Q: The target is an HTH araC/xylS-type domain-containing protein from Clostridium: MELVKNSQDIETYSVDNYEKMLIIQSLKYIEEFYSTATLLELSEKLNQPDYKFSKFIKIHTKMTFKELLKEKKLSKAVELIKLTEYSIIEIIEFVGYENPTYFYKIFKKKFGMTPREYKMNRINNFRFT

The starting minibinder is: SRKEKIIKRIIKDIKRNIKMLKRIAKRIKEAGGDEKAKEKLLKWGKLSLEQYIGALRRLIDAL

The predicted pose of the binder on its target:
């Protein structure tokens, strides 16, 4: 913000920047610690009350903390399926899910197939190539 | 307290990471002279070690 002309503009500018910082730090926390992240830990680190911070995240990202976390874990799981030969069970554990059945359910809901099917489609994408 | 809940969760995560690292180490020993299998296991170990180090850093920050 190059131009600030009065105290109301200064307050608005400062609030917008503070809110952006909170969102950036929240997304960075999820990026680094997705396997075990909790809203409780994040809100404590940022000195924010849980109930208001939960709504704040949804307003600014269009997603709840739980949804952001689930999306990050699923995205990381796909990355590992594509780039490694690790077993599906190892990948589930790595991204922080204790229940493989639950993981298979949310994965299939998101991608239309199981993790195993996803891995096989990547391998056999073109039969004559 | 809130802090106690956070610390307990981080400790649980550290224990999970240790279990993963132990499993990887066992598989590396079992791989013997299979250098391709060993190379893949070492890459997995590096990723798992990075998670473990991150969990330790989180614990220190929470104290």
């Amino acid at each position: 913000m190059e131009l600030v002309k009065n105290s109301q503009d200064i307050e608005t500018y400062s609030v917008d920047n503070y809110e952006k910082m909170l969102i950036i730090q929240s997304l960075k926390y999820i990026e680094e610690f997705y396997s075990t992240a909790t809203l409780l830990e994040l809100s404590e680190k940022l000195n924010q009350p849980d109930y208001k911070f939960s709504k704040f995240i949804k307003i600014h990202t269009k997603m709840t903390f739980k949804e952001l976390l689930k999306e990050k874990k699923l995205s990381k799981a796909v990355e590992l399926i594509k780039l490694t030969e690790y077993s599906i069970i190892e990948i589930i554990e790595f991204v922080g899910y204790e229940n493989p059945t639950y993981f298979y359910k949310i994965f299939k809901k998101k991608f239309g197939m199981t993790p195993r099917e996803y891995k096989m489609n990547r391998i056999n994408n073109f039969r004559f190539t | 307290s809130r802090k106690e809940k956070i610390i307990k969760r981080i400790i649980k995560d550290i224990k999970r990471n240790i279990k993963m690292l132990k499993r990887i180490a066992k598989r590396i020993k079992e791989a013997g002279g299979d250098e391709k299998a060993k190379e893949k296991l070492l890459k997995w170990g590096k990723l798992s070690l990075e998670q473990y180090i991150g969990a330790l850093r989180r614990l220190i920050d929470a104290l």

A: All structures and binding outcomes here are computed predictions, with no assay behind them.

Q: How does the binder fare with p.Ile10Asn, p.Lys12His, p.Arg27Lys and p.Lys40Val?

A: It ranks far worse, with no reliable pose. In the parent sequence, Lys12 and Arg27 form salt bridges with target Glu98 and Glu90, and Lys40 rests against target Glu85. Removing positive charge beside these acids may contribute.

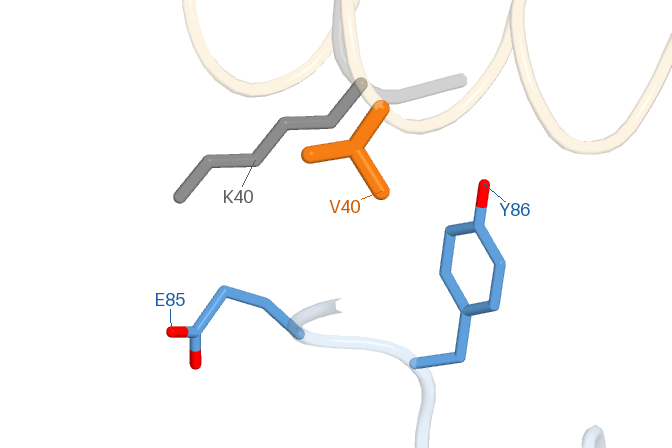
p.Lys40Val near target Glu85 and Tyr86, overlaid on the earlier pose, with the old side chain gray, the new orange and target residues blue. Only one of the repeated predictions is pictured each time, with dashes for its possible hydrogen bonds; the text goes by what most predictions agree on, which may be fewer bonds.

Q: What about p.Arg9His, p.Lys40His and p.Arg58Met?

A: The mutant ranks worse, and its placement is uncertain. The binder's Arg58 normally lies against target Phe33, hydrogen-bonds to Thr36 and pairs with Glu41. Methionine cannot reproduce that polar network, though the other mutations may also matter.

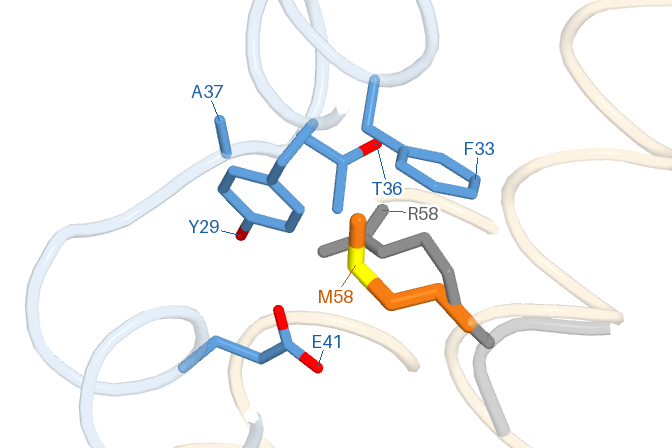
p.Arg58Met near target Phe33, Thr36 and Glu41.

Q: And p.Arg9Tyr, p.Met20Ile and p.Trp44Tyr?

A: This ranks worse, without a dependable pose. The original Arg9 meets target Thr38, Met20 meets target Glu93, and Trp44 covers target Leu80, Tyr86, Glu90 and Phe94. Which replacement hurts is unclear.

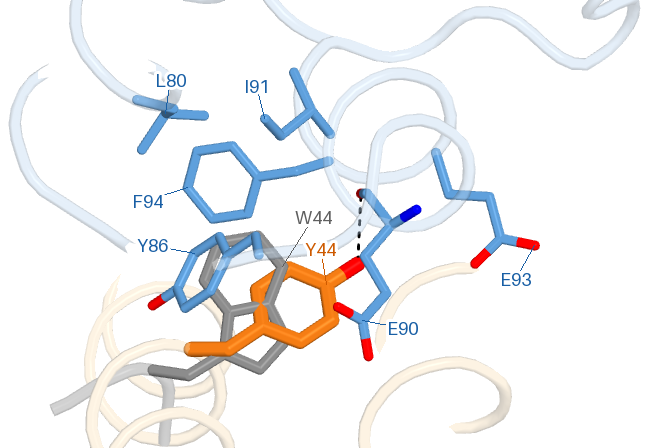
p.Trp44Tyr among target Leu80, Tyr86, Glu90 and Phe94.

Q: What follows from p.Arg2Gln, p.Asp13His, p.Met20Arg and p.Lys40Glu?

A: The modelled interface deteriorates sharply, leaving no trustworthy pose. Glutamine cannot keep Arg2's salt bridges to target Glu44 and Asp50, and the binder's Glu40 would bring negative charge toward target Glu85. Either could be costly.

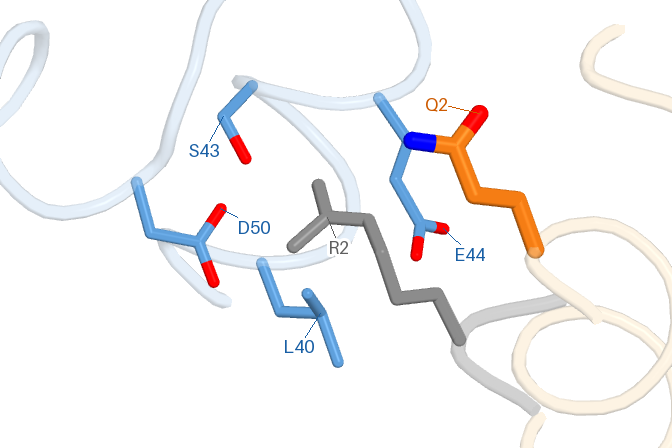
p.Arg2Gln near target Ser43, Glu44 and Asp50.

Q: What does p.Met20Arg do alone?

A: It ranks better and becomes the parent sequence. Methionine lies against target Glu93, whereas arginine settles on target Phe94. A long, positive side chain plausibly suits an aromatic ring with acidic neighbours, although no salt bridge from it appears.

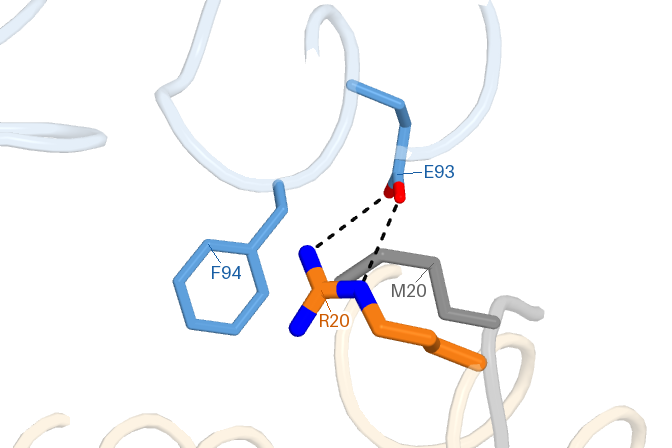
p.Met20Arg beside target Glu93 and Phe94.

Q: How about p.Arg16Gly, p.Arg20Trp, p.Arg23His and p.Trp44Phe?

A: The modelled interface deteriorates. Gly16 loses arginine's hydrogen bond to the target's Glu93 backbone, and His23 trades a salt bridge with target Glu93 for a hydrogen bond to Glu90. Trp20 touches target Glu90 and Phe94, while Phe44 gives up target Glu90 and Ile91. Shedding arginines along this acidic stretch may outweigh the new packing.

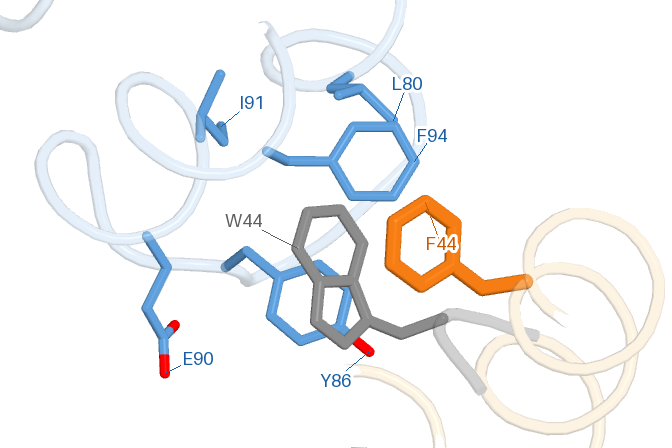
p.Trp44Phe among target Leu80, Tyr86 and Phe94.

Q: Where do p.Arg9Ile, p.Arg20Thr, p.Leu41Asn and p.Arg57Ala leave things?

A: The mutant ranks worse. Ile9 gains packing on target Thr38, and Asn41 hydrogen-bonds to target Tyr86 where leucine rested against it. However, short Thr20 loses target Phe94 and only grazes Glu93, perhaps the greater cost. Ala57 gives up just a faint contact with target Glu32.

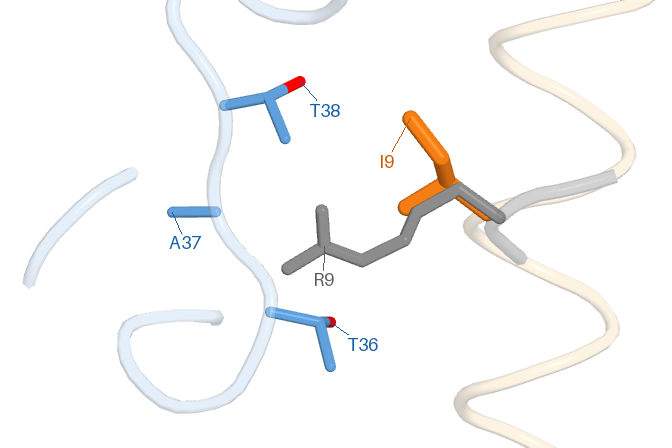
p.Arg9Ile beside target Thr36, Ala37 and Thr38.

Q: Next, p.Ile6Leu, p.Asp13Lys, p.Trp44Phe and p.Arg57Lys?

A: It ranks far worse, and docking is unresolved. In the parent sequence, Ile6 fits against target Leu40, Glu41 and Glu44, and Asp13 hydrogen-bonds to target Thr36. Long lysine might crowd that threonine, while phenylalanine offers less surface than Trp44.

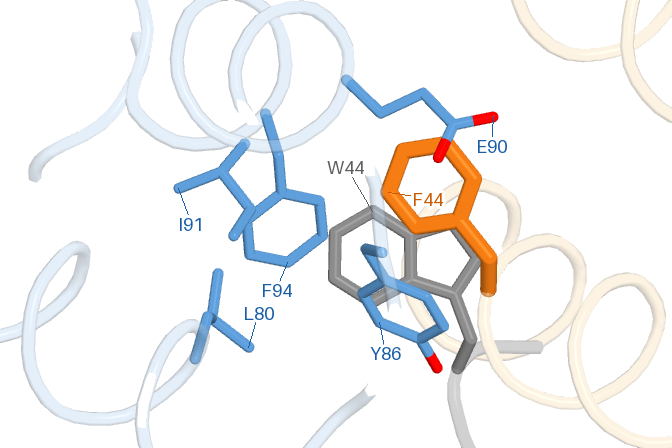
p.Trp44Phe near target Tyr86, Glu90, Ile91 and Phe94.

Q: What happens with p.Lys40Phe, p.Leu41Tyr, p.Leu47Ile and p.Gln51Phe?

A: The modelled interface deteriorates greatly, with no convincing pose. The binder's Leu41 normally touches target Tyr86, Leu47 touches target Phe94, and Gln51 hydrogen-bonds to that phenylalanine's backbone. The new rings may crowd the second helix's binding face, and Phe51 cannot supply that bond.

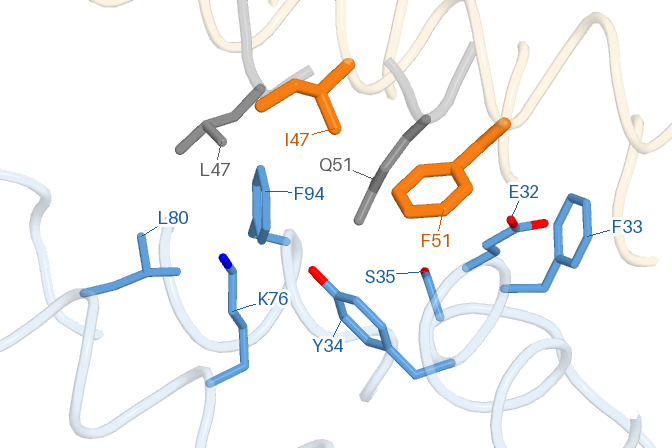
p.Gln51Phe and p.Leu47Ile near target Tyr34, Ser35 and Phe94.

Q: And p.Lys5Glu, p.Arg20Pro and p.Ser48Lys?

A: These rank far worse, with no settled placement. The mutations replace Lys5, which lies on target Leu40, and Arg20 and Ser48, both near target Phe94. Proline lacks a backbone NH and could also distort the binder's first helix.

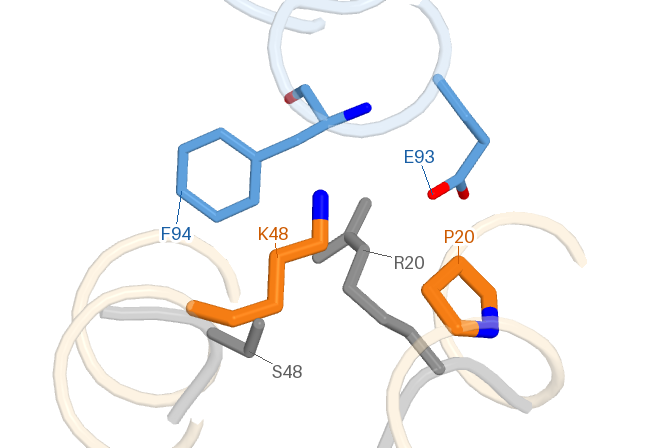
p.Arg20Pro and p.Ser48Lys near target Glu93 and Phe94, overlaid on the earlier pose.

Q: What comes of p.Lys5Arg, p.Ile6Val, p.Lys40Arg and p.Trp44Tyr?

A: The modelled interface improves, and the mutations all carry forward. Arg5 and Val6 keep their predecessors' contacts around target Leu40. Arg40 still touches target Glu85 and adds a salt bridge to Glu90. Tyr44 loses target Leu80 and Ile91 but hydrogen-bonds to the Glu90 backbone. These polar links may explain the gain, though no mutation is isolated.

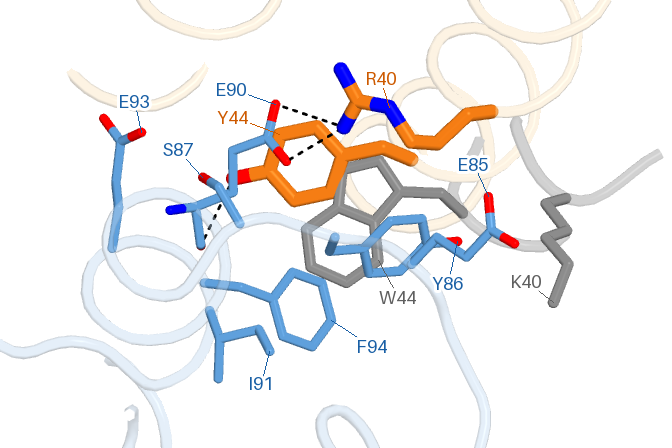
p.Trp44Tyr and p.Lys40Arg near target Glu85, Tyr86, Glu90 and Phe94.

Q: How do p.Lys3Arg, p.Ile10Leu and p.Lys43Met compare?

A: The mutant ranks better and is the new parent sequence. Arg3, like lysine, only brushes target Glu44, while Leu10 and Met43 have looser contact than before with target Glu41 and Tyr86, respectively. The contacts do not explain the improvement.

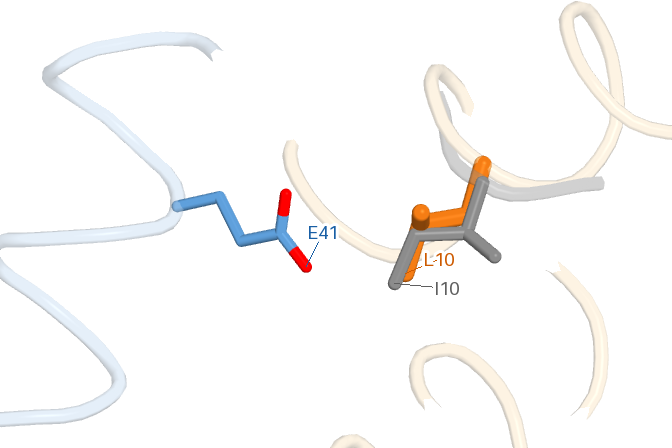
p.Ile10Leu beside target Glu41.

Q: What about p.Arg3Glu, p.Arg9Phe, p.Arg40His and p.Leu47Val?

A: This ranks far worse. Glu3 puts negative charge near target Glu44, and His40 exchanges the salt bridge with target Glu90 for a hydrogen bond. Phe9 spreads from target Thr38 onto Thr36, and Val47 retains target Tyr86 and Phe94, so the charge changes seem the likelier cause.

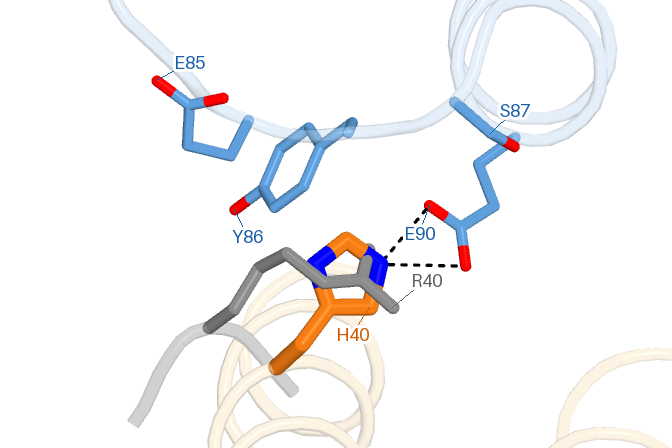
p.Arg40His near target Glu85, Tyr86 and Glu90.

Q: And p.Arg9Gln by itself?

A: It ranks about the same, so the parent sequence stays. Glutamine scarcely reaches target Thr38, where arginine rests, suggesting that this packing and charge contribute little.

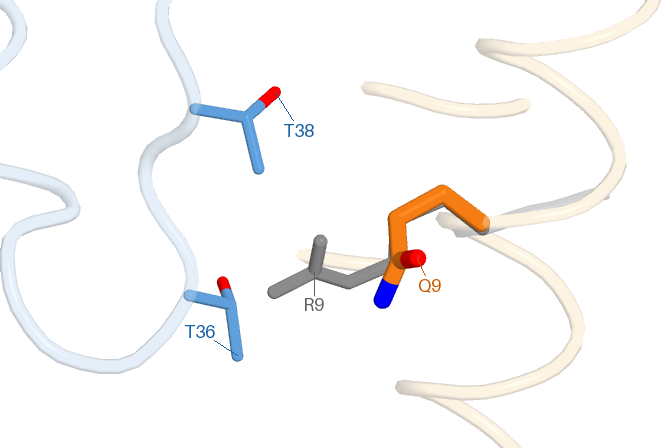
p.Arg9Gln beside target Thr36 and Thr38.

Q: What do p.Arg3Tyr, p.Arg20Met and p.Tyr44Val do?

A: The modelled interface deteriorates severely, and the pose is uncertain. Valine is probably too small to replace Tyr44 across target Tyr86, Glu90 and Phe94, and has no hydroxyl for bonding. Met20 also reverses an earlier gain.

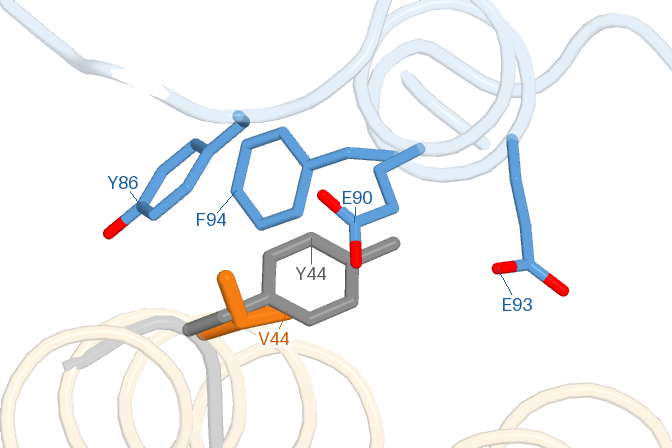
p.Tyr44Val near target Tyr86, Glu90 and Phe94, overlaid on the earlier pose.

Q: How about p.Arg9Leu, p.Asp13Ala, p.Arg20Tyr and p.Arg58Ser?

A: The mutant ranks far worse and has no reliable placement. Serine lacks the reach and charge with which Arg58 spans target Phe33, Thr36 and Glu41. Losing Arg20 beside target Glu93 may add to the damage.

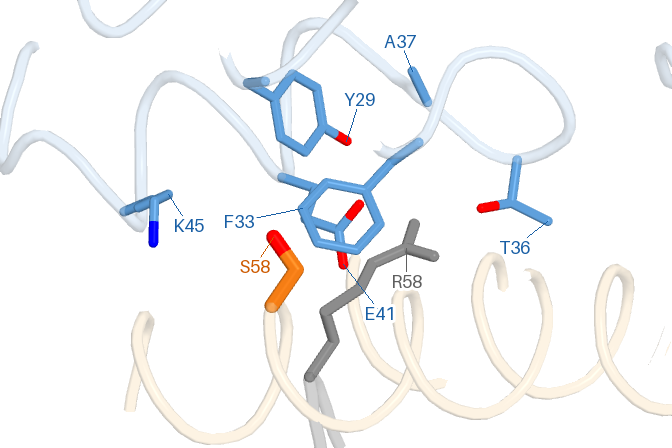
p.Arg58Ser near target Phe33, Thr36 and Glu41.

Q: What results from p.Arg9Gln, p.Asp13Ala, p.Arg27Lys and p.Ala37Glu?

A: It ranks better, becoming the parent sequence. Gln9 now hydrogen-bonds to target Thr38, and Ala13 keeps aspartate's packing on target Thr36. Lys27 loses the salt bridge to target Glu90, and position 37 still has no lasting contact. Since Gln9 alone changes little, the gain probably involves its companions, perhaps the removal of Asp13's charge facing an acidic surface.

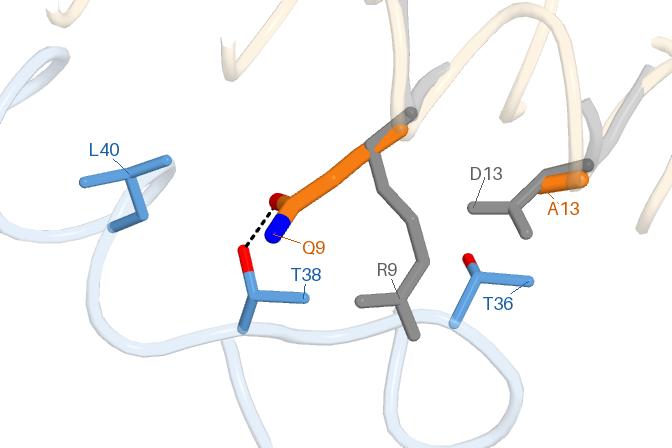
p.Arg9Gln and p.Asp13Ala beside target Thr36 and Thr38.

Q: And p.Lys36Tyr, p.Arg40Ile, p.Tyr44Phe and p.Leu47Ala?

A: These rank far worse, with no dependable pose. Ile40 cannot form a salt bridge to target Glu90, Phe44 lacks the hydroxyl for bonding to its backbone, and Ala47 offers target Tyr86 and Phe94 less surface. Together, these losses could undo the second helix's grip.

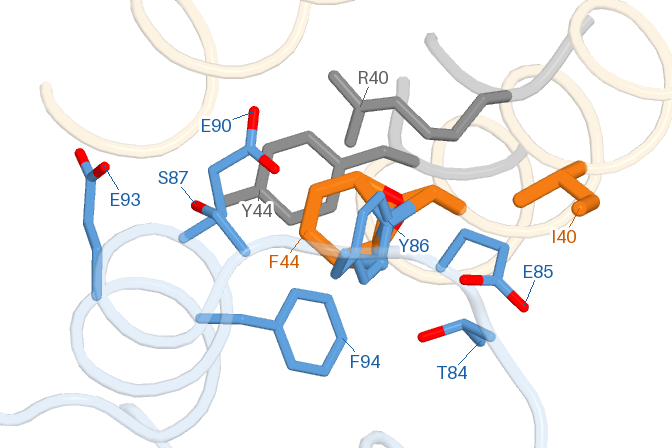
p.Tyr44Phe and p.Arg40Ile near target Tyr86, Glu90 and Phe94.

Q: Which design is best overall?

A: The mutant that adds p.Arg9Gln, p.Asp13Ala, p.Arg27Lys and p.Ala37Glu to the earlier gains ranks far better than the start, with a confidently predicted interface. Its sequence is: SRRERVIKQLIKAIKRNIKRLKRIAKKIKEAGGDEKEKERLLMYGKLSLEQYIGALRRLIDAL

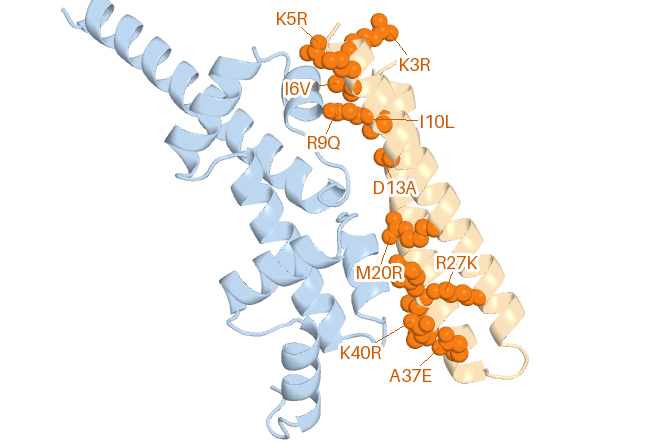
The final complex, with the target pale blue, the binder pale orange and side chains differing from the start as orange spheres.

Q: What does this target want from a binder?

A: The predictions favor arginines facing its acidic residues: binder Arg2 at target Glu44 and Asp50, Arg16 at Glu98, Arg23 at Glu93, Arg40 at Glu90, and Arg58 at Glu41 and Thr36.

Around target Tyr86 and Phe94, they favor binder Tyr44, a ring that also hydrogen-bonds, supported by hydrophobic Leu47, polar Gln51 and long Arg20. Compact binder Val6 suits target Leu40, while uncharged Gln9 and Ala13 fit target Thr38 and Thr36.

The predictions argue against acids near the target's glutamates, proline within a helix, small residues at binder position 44, and replacing binder Arg20 or Arg58. Most of this rests on combined mutations; only the benefit of Arg20 is shown in isolation.